# Mutating a nanobody against a Demequina endonuclease domain-containing protein

The target, an endonuclease domain-containing protein from Demequina (possibly just one domain): MRDALMDRGLVVEPQRLIEVVGHVDLWVEERMVVEIDGYAVHSSREALAEDSRRNNALTLSGIPFLRFPAVDALRDPDLVAARIEAALRGRTNLERRHPR

The starting nanobody: QVQLVESGGGLVQAGGSLRLSCAASGFTSSILSMAWYRQAPGKEREWVAAIITSDGSTRYADSVKGRFTISRDNAKNTVYLQMNSLKPEDTAVYYCNVMSSEDEYVFLAYWGQGTQVTVSA

Predicted structure:
Amino acid sequence: MRDALMDRGLVVEPQRLIEVVGHVDLWVEERMVVEIDGYAVHSSREALAEDSRRNNALTLSGIPFLRFPAVDALRDPDLVAARIEAALRGRTNLERRHPR
Amino acid sequence: QVQLVESGGGLVQAGGSLRLSCAASGFTSSILSMAWYRQAPGKEREWVAAIITSDGSTRYADSVKGRFTISRDNAKNTVYLQMNSLKPEDTAVYYCNVMSSEDEYVFLAYWGQGTQVTVSA
Repeated sequence: MRDALMDRGLVVEPQRLIEVVGHVDLWVEERMVVEIDGYAVHSSREALAEDSRRNNALTLSGIPFLRFPAVDALRDPDLVAARIEAALRGRTNLERRHPR
Repeated sequence: QVQLVESGGGLVQAGGSLRLSCAASGFTSSILSMAWYRQAPGKEREWVAAIITSDGSTRYADSVKGRFTISRDNAKNTVYLQMNSLKPEDTAVYYCNVMSSEDEYVFLAYWGQGTQVTVSA
């Protein structure tokens, strides 16, 4: 995943500490958070509440973010990287794959 | 298909007001937040204001506090930015931003095409 971003010329800082949020997985282009959820994260109410708190804190601090399951980052890192790049450009999300 | 349509921009004298609207349609997943950003020529896009859909919490950039108000029509997935006491420094293209959940793990950002706000001295 990190390599796919760097191949696109994006500056990536892992594990950046952001006040009121904590350590984020990736800090991209010094302006966007990317979280990669790899573990049994949404199997508990406490984990879901913490994700919501972090997402709200990012939003209310004006920090754009994206969150992906680790399986998606492993299976299709180029698609995930393209979504990140499109969000950084600030016009449209990726023109979609058709949902299944 | 997902669409974000901004409207309400235009030319206004300093001290005047404008109200921006952003209509969100085509979302098959939950909208988590709506926000406004702006970009002046030659500058990076900056965050202006945001609203959380679940509880209505709002926050503003320091440069617009007390002058701008973000609000949302829950029934229509439409967000507004009321801009009062406009200054020439507010001149920019204003972009609507929506964060949505594609599923319980994937959160994506969507951006509109922007609406121009020009504030003349």

Structures and binding outcomes here were all computed, never measured. Numbering runs sequentially along each chain, without an antibody scheme.

In the starting model, the nanobody's CDR3 lay along the target strand from Phe65 to Pro69, and CDR2 covered the helix bearing Asn56, Thr59 and Leu60. The framework joined in, with binder Trp47 against target Leu60 to Gly62, and binder Arg45 and Trp111 at the target's Gly90 loop. Each mutant was built on and compared with the best design so far, called the reference.

## 1. Positions 32 and 102

Leu32 to Pro in CDR1 and Glu102 to Asp in CDR3 changed residues with no lasting target contact. The mutant was predicted to underperform the reference. It had no reliable pose, so contacts could not explain the loss.

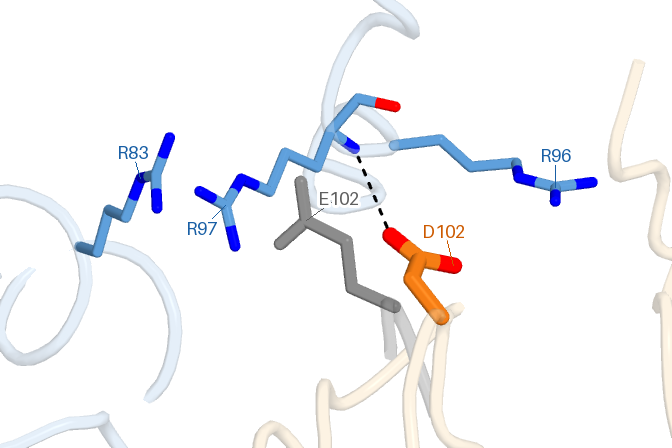
Glu102 to Asp, with the old side chain gray, the new one orange, and target Arg83, Arg96 and Arg97 blue. In every panel, a dashed line is a polar contact in that particular model; the description keeps to bonds found in a majority of the models.

## 2. Positions 52 and 105

Ile52 to Gln altered a CDR2 residue resting on target Asn56, Thr59 and Leu60, while Tyr105 to Ser removed a CDR3 ring from target His42 and Pro69. Following these mutations, predicted binding was worse. The docking became uncertain, plausibly because both gave up nonpolar surface.

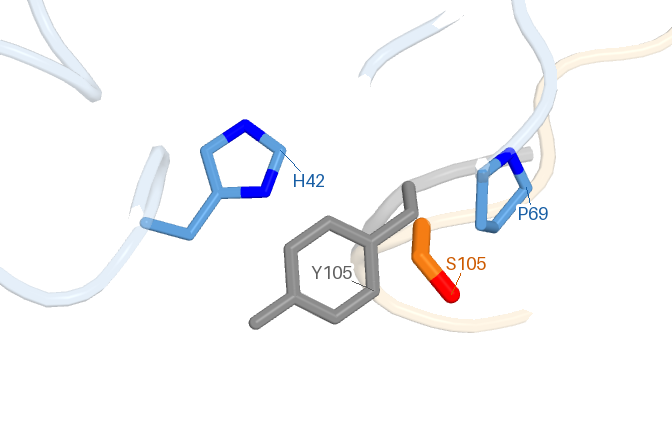
Tyr105 to Ser, overlaid on the earlier pose, with target His42 and Pro69.

## 3. Positions 99, 105 and 108

Met99 to Trp, Tyr105 to Asp and Leu108 to Glu all fell in CDR3. The methionine had touched target Phe65, the tyrosine His42 and Pro69, and the leucine, faintly, Leu66. Bearing these mutations, the binder was expected to bind less strongly. No convincing complex emerged, and extra bulk or acidic groups may have suited this largely hydrophobic strand poorly.

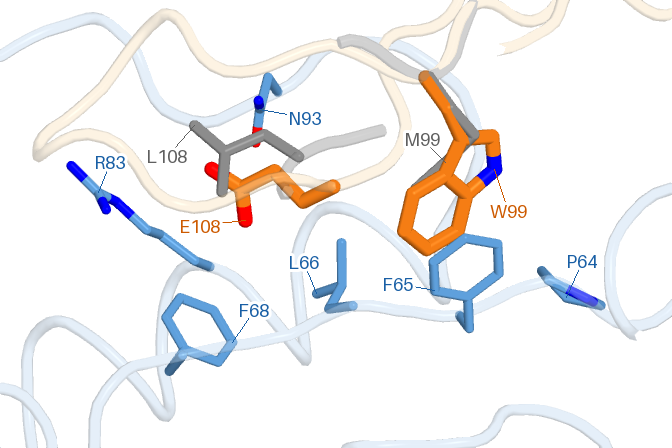
Met99 to Trp and Leu108 to Glu, overlaid on the earlier pose, with target Phe65, Leu66 and Phe68.

## 4. Positions 99 and 108

Met99 to Gln changed the residue on target Phe65, and Leu108 to Ile the one grazing target Leu66. The mutant fell behind the reference in the prediction. Its placement was unresolved, though an amide is probably a poorer partner than methionine for a phenyl ring.

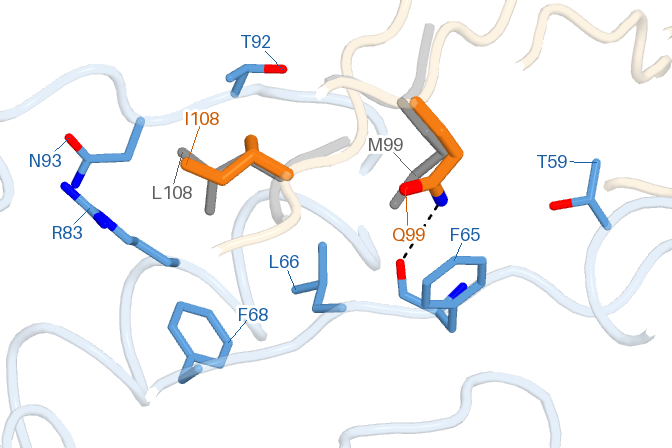
Leu108 to Ile and Met99 to Gln, with target Phe65, Leu66 and Phe68.

## 5. Positions 99 and 110

Met99 to Val shortened the side chain on target Phe65, and Tyr110 to Asn replaced a CDR3 ring that brushed target Asn93. Afterwards, the target was predicted to be bound less well. There was no dependable pose; perhaps valine was too short to pack well.

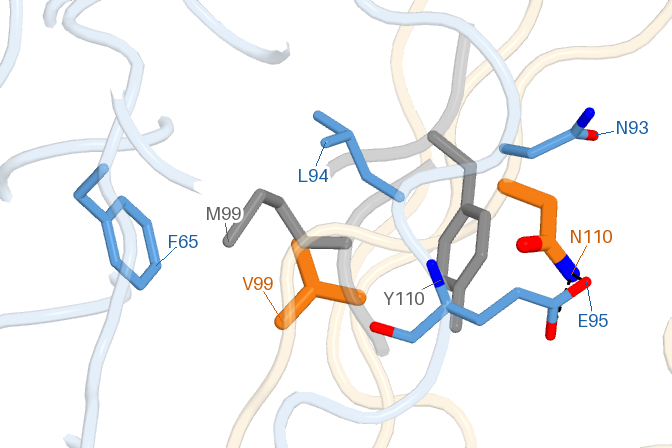
Tyr110 to Asn and Met99 to Val, with target Phe65 and Asn93.

## 6. Positions 52 and 104

Ile52 to Lys put a charge where the binder met target Asn56, Thr59 and Leu60, and Glu104 to Lys reversed one in CDR3 that had no regular partner. With these lysines, modelled binding weakened. The binder could not be placed reliably. As with glutamine, a polar tip at position 52 may have been unwelcome against the helix.

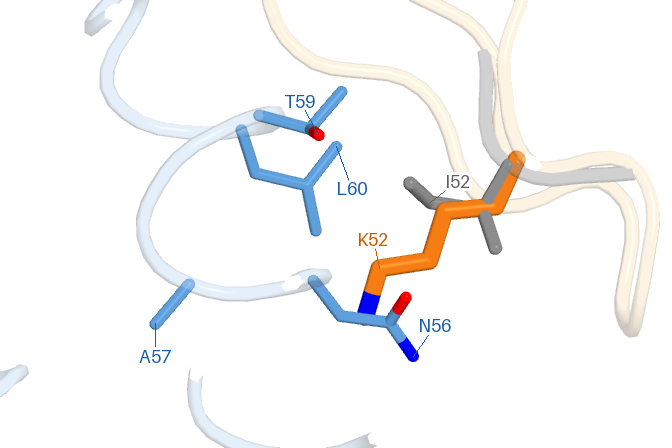
Ile52 to Lys, overlaid on the earlier pose, with target Asn56, Thr59 and Leu60.

## 7. Positions 33, 104 and 110

Ser33 to Tyr enlarged a CDR1 residue lying on target Thr59. It came with Glu104 to Thr, at a position without steady contacts, and Tyr110 to Gln, at one skimming target Asn93. This combination was computed to underperform the reference. No trustworthy pose resulted, possibly because tyrosine did not fit the serine's space.

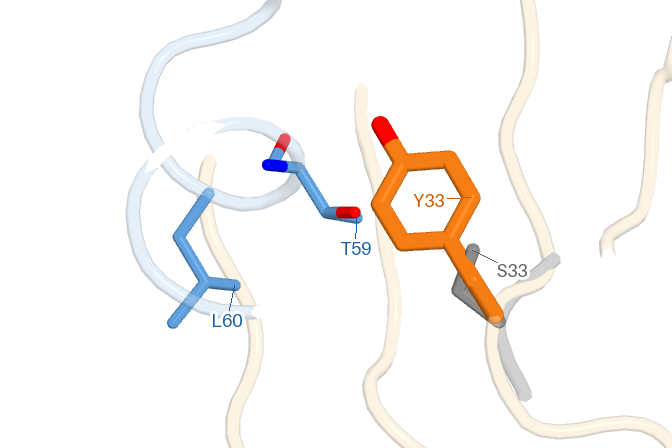
Ser33 to Tyr, overlaid on the earlier pose, with target Thr59 and Leu60.

## 8. Positions 33 and 110

Ser33 to Tyr returned opposite target Thr59, now with Tyr110 to Ser beside target Asn93. Following this pair, predicted binding was again worse, and the pose unsettled. Crowding at position 33 remained plausible, but this mutant and the previous one both also lost the ring at 110.

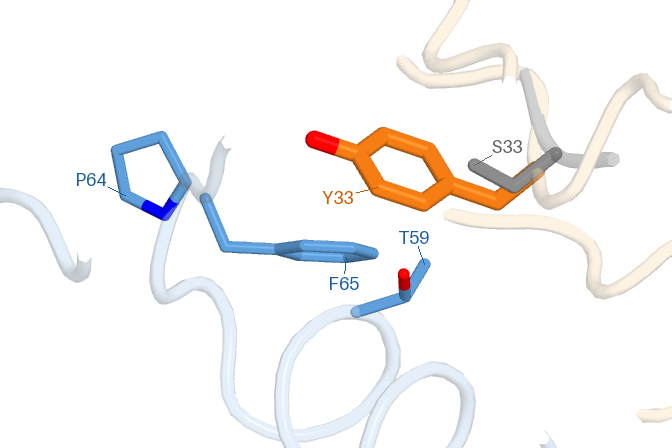
Ser33 to Tyr, overlaid on the earlier pose, with target Thr59, Pro64 and Phe65.

## 9. Positions 32, 105 and 107

This mutant combined Leu32 to Pro, Tyr105 to Trp and Phe107 to Met. The leucine had no stable contact, the tyrosine lay on target His42 and Pro69, and the CDR3 phenylalanine leaned on target Arg67, their backbones hydrogen bonded. Bearing these mutations, the binder was predicted to bind more strongly, and it became the reference.

Met107 kept the backbone bond and spread across target Phe65, Leu66 and Arg67. Trp105 met target Tyr39 and His42, while Pro32 stayed out of contact. The pose shifted around target Leu60: binder Ser57 gained contact, Trp47 lost it, and Arg59 lost its hydrogen bond to that backbone. Flexible methionine may have followed the strand better than a rigid ring, although no mutation was tested alone.

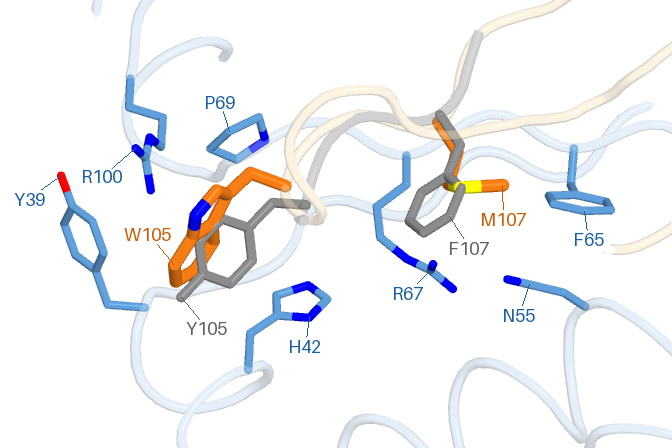
Tyr105 to Trp and Phe107 to Met, with target Tyr39, His42, Phe65 and Arg67.

## 10. Positions 99 and 106

Met99 to Ile changed a residue now on target Pro64 and Phe65, and Val106 to Ser a CDR3 residue on target Pro69. The mutant was predicted to outperform the reference, and both mutations were carried forward.

Ile99 kept the same partners, while Ser106 only grazed target Arg67, Phe68, Pro69 and Asp72. These contacts did not readily explain the gain. Isoleucine may have offered similar packing with less flexibility to lose on binding.

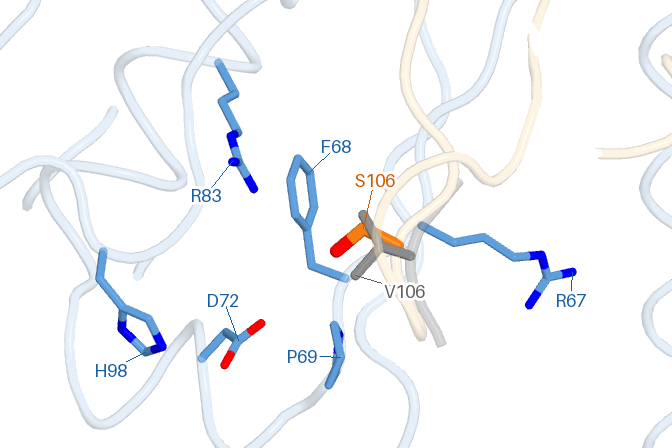
Val106 to Ser, with target Arg67, Phe68, Pro69 and Asp72.

## 11. Positions 99 and 107

Ile99 to Met restored the original residue against target Pro64 and Phe65, and Met107 to Tyr changed the one against target Phe65 and Arg67. After these mutations, the target was expected to be bound less well. The same partners and backbone bond remained, so any difference in fit was subtler than the contacts showed.

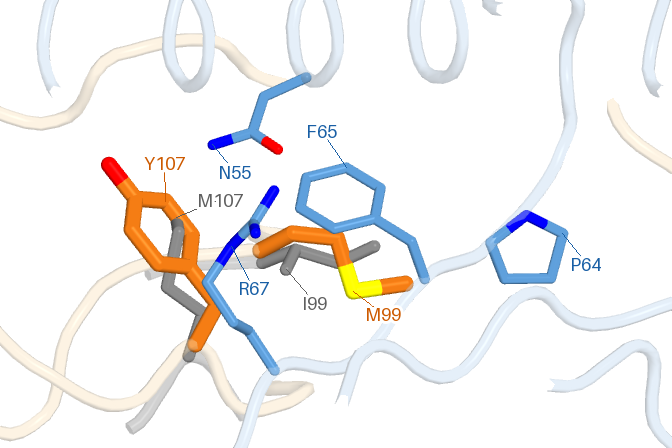
Met107 to Tyr and Ile99 to Met, with target Pro64, Phe65 and Arg67.

## 12. Positions 109 and 110

Ala109 to Pro and Tyr110 to Phe altered the end of CDR3. In the reference, the alanine's backbone hydrogen bonded with target Asn93, and the tyrosine rested on target Thr92. With this pair, the binder was modelled as binding less strongly.

Pro109 touched target Leu66 and Ala87, but the Asn93 bonds vanished and Phe110 had no steady partner. Binder Leu108 also left target Asn93, and binder Trp111 lost its backbone bond to target Thr92. Proline lacks a backbone NH, which could have undone the pairing with this loop.

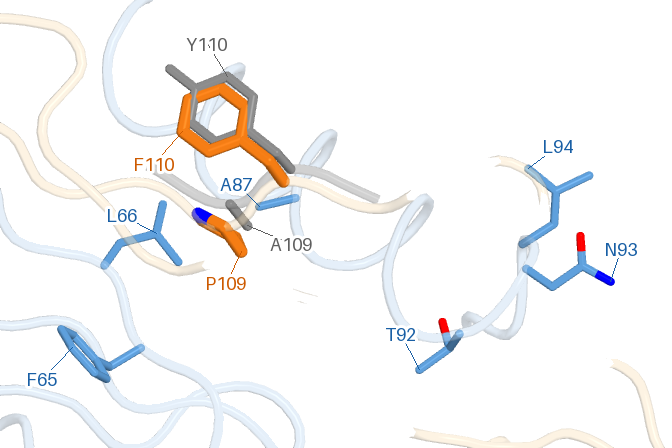
Ala109 to Pro and Tyr110 to Phe, with target Leu66, Ala87, Thr92 and Asn93.

## 13. Positions 59 and 109

Arg59 to Lys changed a CDR2 residue on target Leu60, while Ala109 to Pro again replaced the partner of target Asn93. The mutant was predicted to trail the reference.

Lys59 still touched target Leu60, and Pro109 met target Leu66 and Thr92 without bonding to Asn93. Binder Leu108 and Tyr110 lost their contacts with that loop, and Trp111 traded its hydrogen bond to target Thr92 for packing. The repeated disruption pointed toward proline.

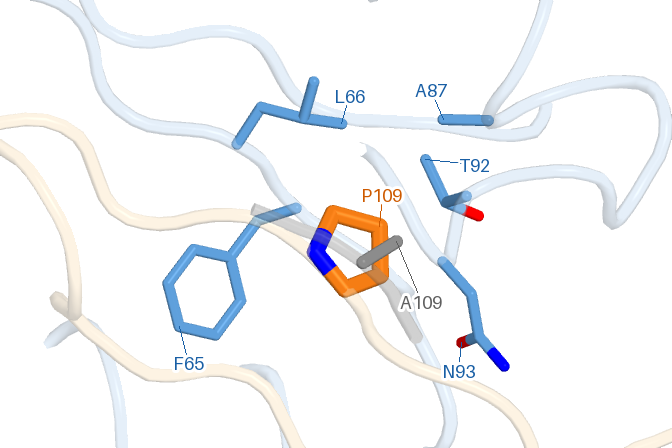
Ala109 to Pro, with target Leu66, Thr92 and Asn93.

## 14. Positions 105 and 109

Trp105 to Tyr shrank the ring then on target Pro69, and Ala109 to Tyr enlarged the residue bonded to target Asn93. Following these mutations, predicted binding was far worse.

Tyr105 stayed on target Pro69. Tyr109 lay against target Pro64, Phe65, Leu66 and Ala87 and hydrogen bonded to the Phe65 backbone, but gave up Asn93. Binder Ile99 lost target Pro64, and binder Leu108 lost target Phe68. The new ring at 109 probably made its contacts by displacing its neighbors.

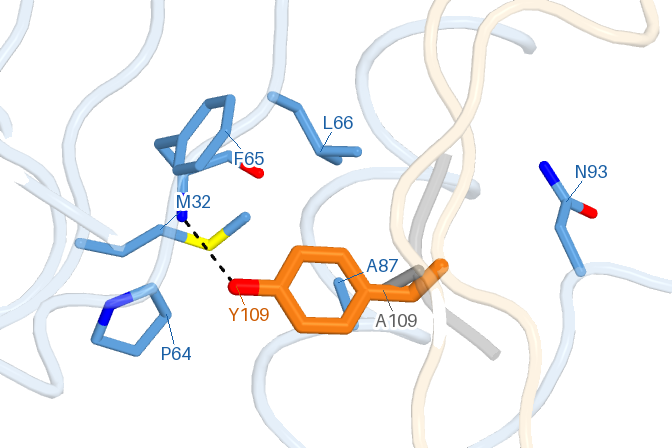
Ala109 to Tyr, with target Pro64, Phe65, Leu66, Ala87 and Asn93.

## 15. Positions 104 and 107

Glu104 to Pro replaced a residue just reaching target Arg97, and Met107 to Gln one lying on target Phe65 and backbone-paired with Arg67. Carrying both, the binder was expected to bind much less strongly. No credible pose remained. Proline may have bent CDR3, or glutamine may have been too polar for the strand.

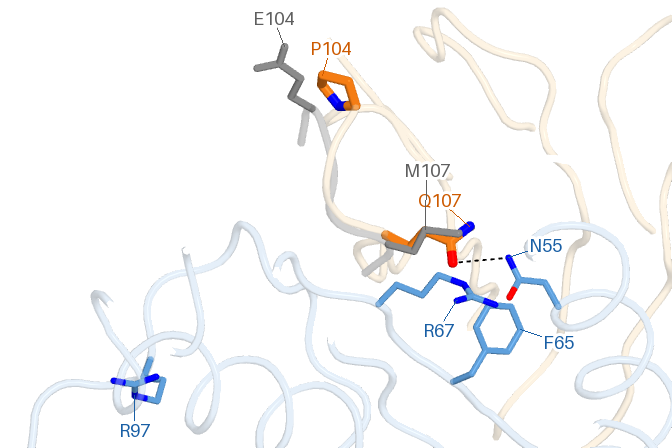
Met107 to Gln and Glu104 to Pro, with target Phe65, Arg67 and Arg97.

## 16. Positions 104 and 108

Glu104 to Lys reversed the charge brushing target Arg97, and Leu108 to Thr shortened a side chain on target Phe68 and Asn93. The mutant fell far below the reference in the prediction. Its docking was uncertain, with charge repulsion and lost hydrophobic packing both possible causes.

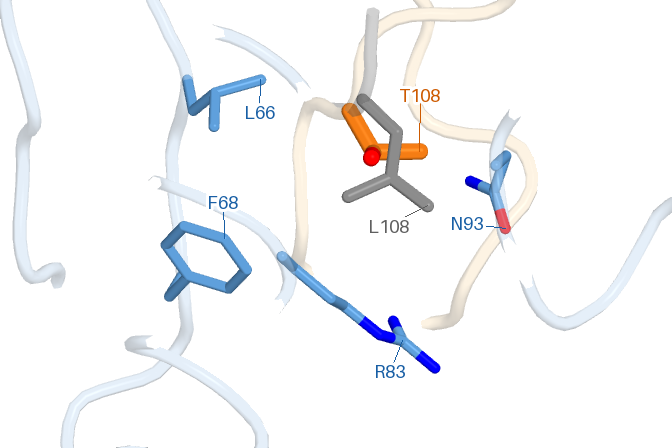
Leu108 to Thr, with target Phe68, Arg83 and Asn93.

## 17. Positions 103 and 109

Asp103 to Asn neutralized a CDR3 residue against target Arg97, and Ala109 to Val added branching beside the backbone bonds to target Asn93. Afterwards, the target was predicted to be bound far less well. Without a reliable pose, the cause stayed open: valine might have crowded the backbone, or the charge might have mattered.

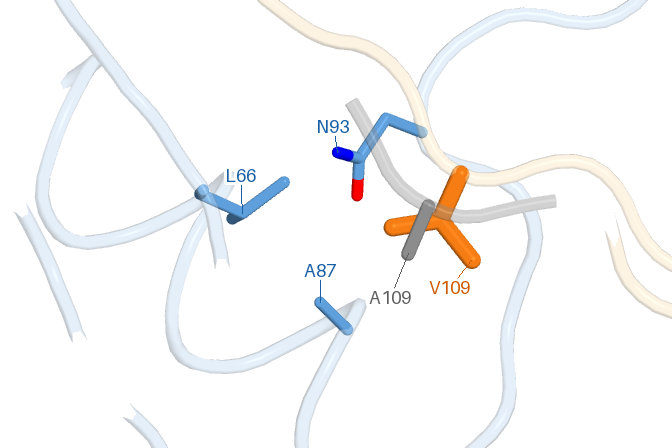
Ala109 to Val, with target Leu66, Ala87 and Asn93.

## 18. Positions 109 and 110

Ala109 to Gly took the methyl from the partner of target Asn93, and Tyr110 to Phe the hydroxyl from the ring on target Thr92. So trimmed, the binder had much weaker computed binding.

Gly109 merely brushed target Leu66, and Phe110 held no contact. The bonds to target Asn93 disappeared, as did binder Leu108's packing there and binder Trp111's bond to target Thr92. Glycine may have left the backbone too flexible, although Phe110 could have shared the blame.

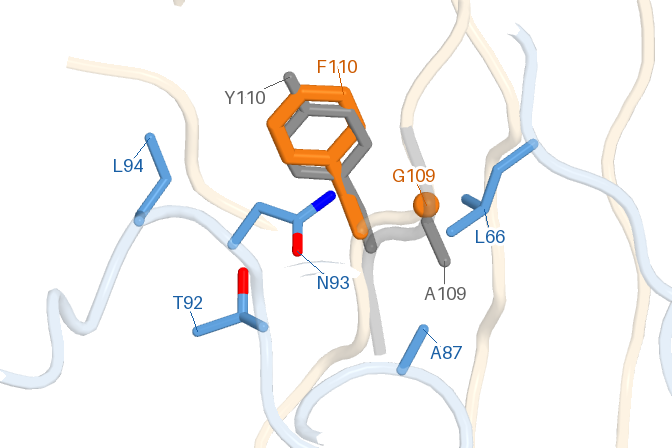
Ala109 to Gly and Tyr110 to Phe, with target Leu66, Thr92 and Asn93.

## 19. Positions 102 and 109

Glu102 to Asp shortened a residue without a steady partner, and Ala109 to Met lengthened the one bonded to target Asn93. The mutant was predicted to outperform the reference and replaced it.

Met109 preserved the backbone bonds while reaching target Pro64 and Ala87, whereas Asp102 made no lasting contact. Though untested alone, methionine seemed the likelier contributor, since an unbranched chain could fill nonpolar space without disturbing the backbone.

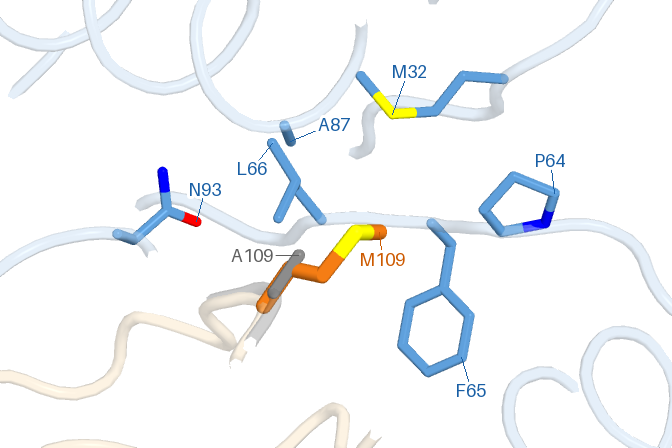
Ala109 to Met, with target Pro64, Ala87 and Asn93.

## What the predictions favor

Mutant 19 was the best overall, with far better predicted binding than the start and a confidently modelled interface. It carried Leu32 to Pro, Met99 to Ile, Glu102 to Asp, Tyr105 to Trp, Val106 to Ser, Phe107 to Met and Ala109 to Met. Pro32 and Asp102 had fared poorly together in mutant 1, so being retained did not show that they helped.

Its sequence: QVQLVESGGGLVQAGGSLRLSCAASGFTSSIPSMAWYRQAPGKEREWVAAIITSDGSTRYADSVKGRFTISRDNAKNTVYLQMNSLKPEDTAVYYCNVISSDDEWSMLMYWGQGTQVTVSA

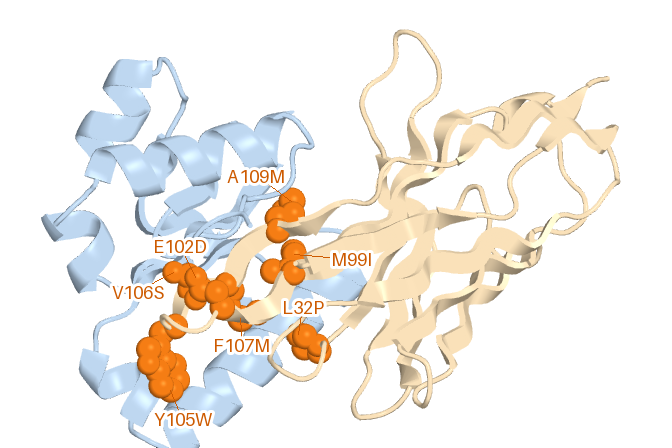
The final complex, with the target pale blue, the binder pale orange and side chains differing from the start as orange spheres.

The predictions favor a CDR3 anchored by backbone hydrogen bonds, from position 107 to target Arg67 and from 109 to target Asn93, with flexible, nonpolar methionine at both. Around these they favor isoleucine at 99 against target Pro64 and Phe65, tryptophan at 105 near target His42, leucine at 108 on target Phe68 and tyrosine at 110 on target Thr92. Hydrophobic Ile52 in CDR2 covers the target helix, while framework Arg45 and Trp111 hold the target's Gly90 loop. Binder Glu104 formed a salt bridge with target Arg96 in the final model, despite lying near the like-charged target Asp72.

Because mutations came in groups, these preferences are inferences. With that limit, the predictions argue against a bulky residue at 33, polar or charged replacements at 52, 99, 107 and 108, and proline, glycine, valine or tyrosine at 109, where added packing appears useful only if the backbone pairing survives.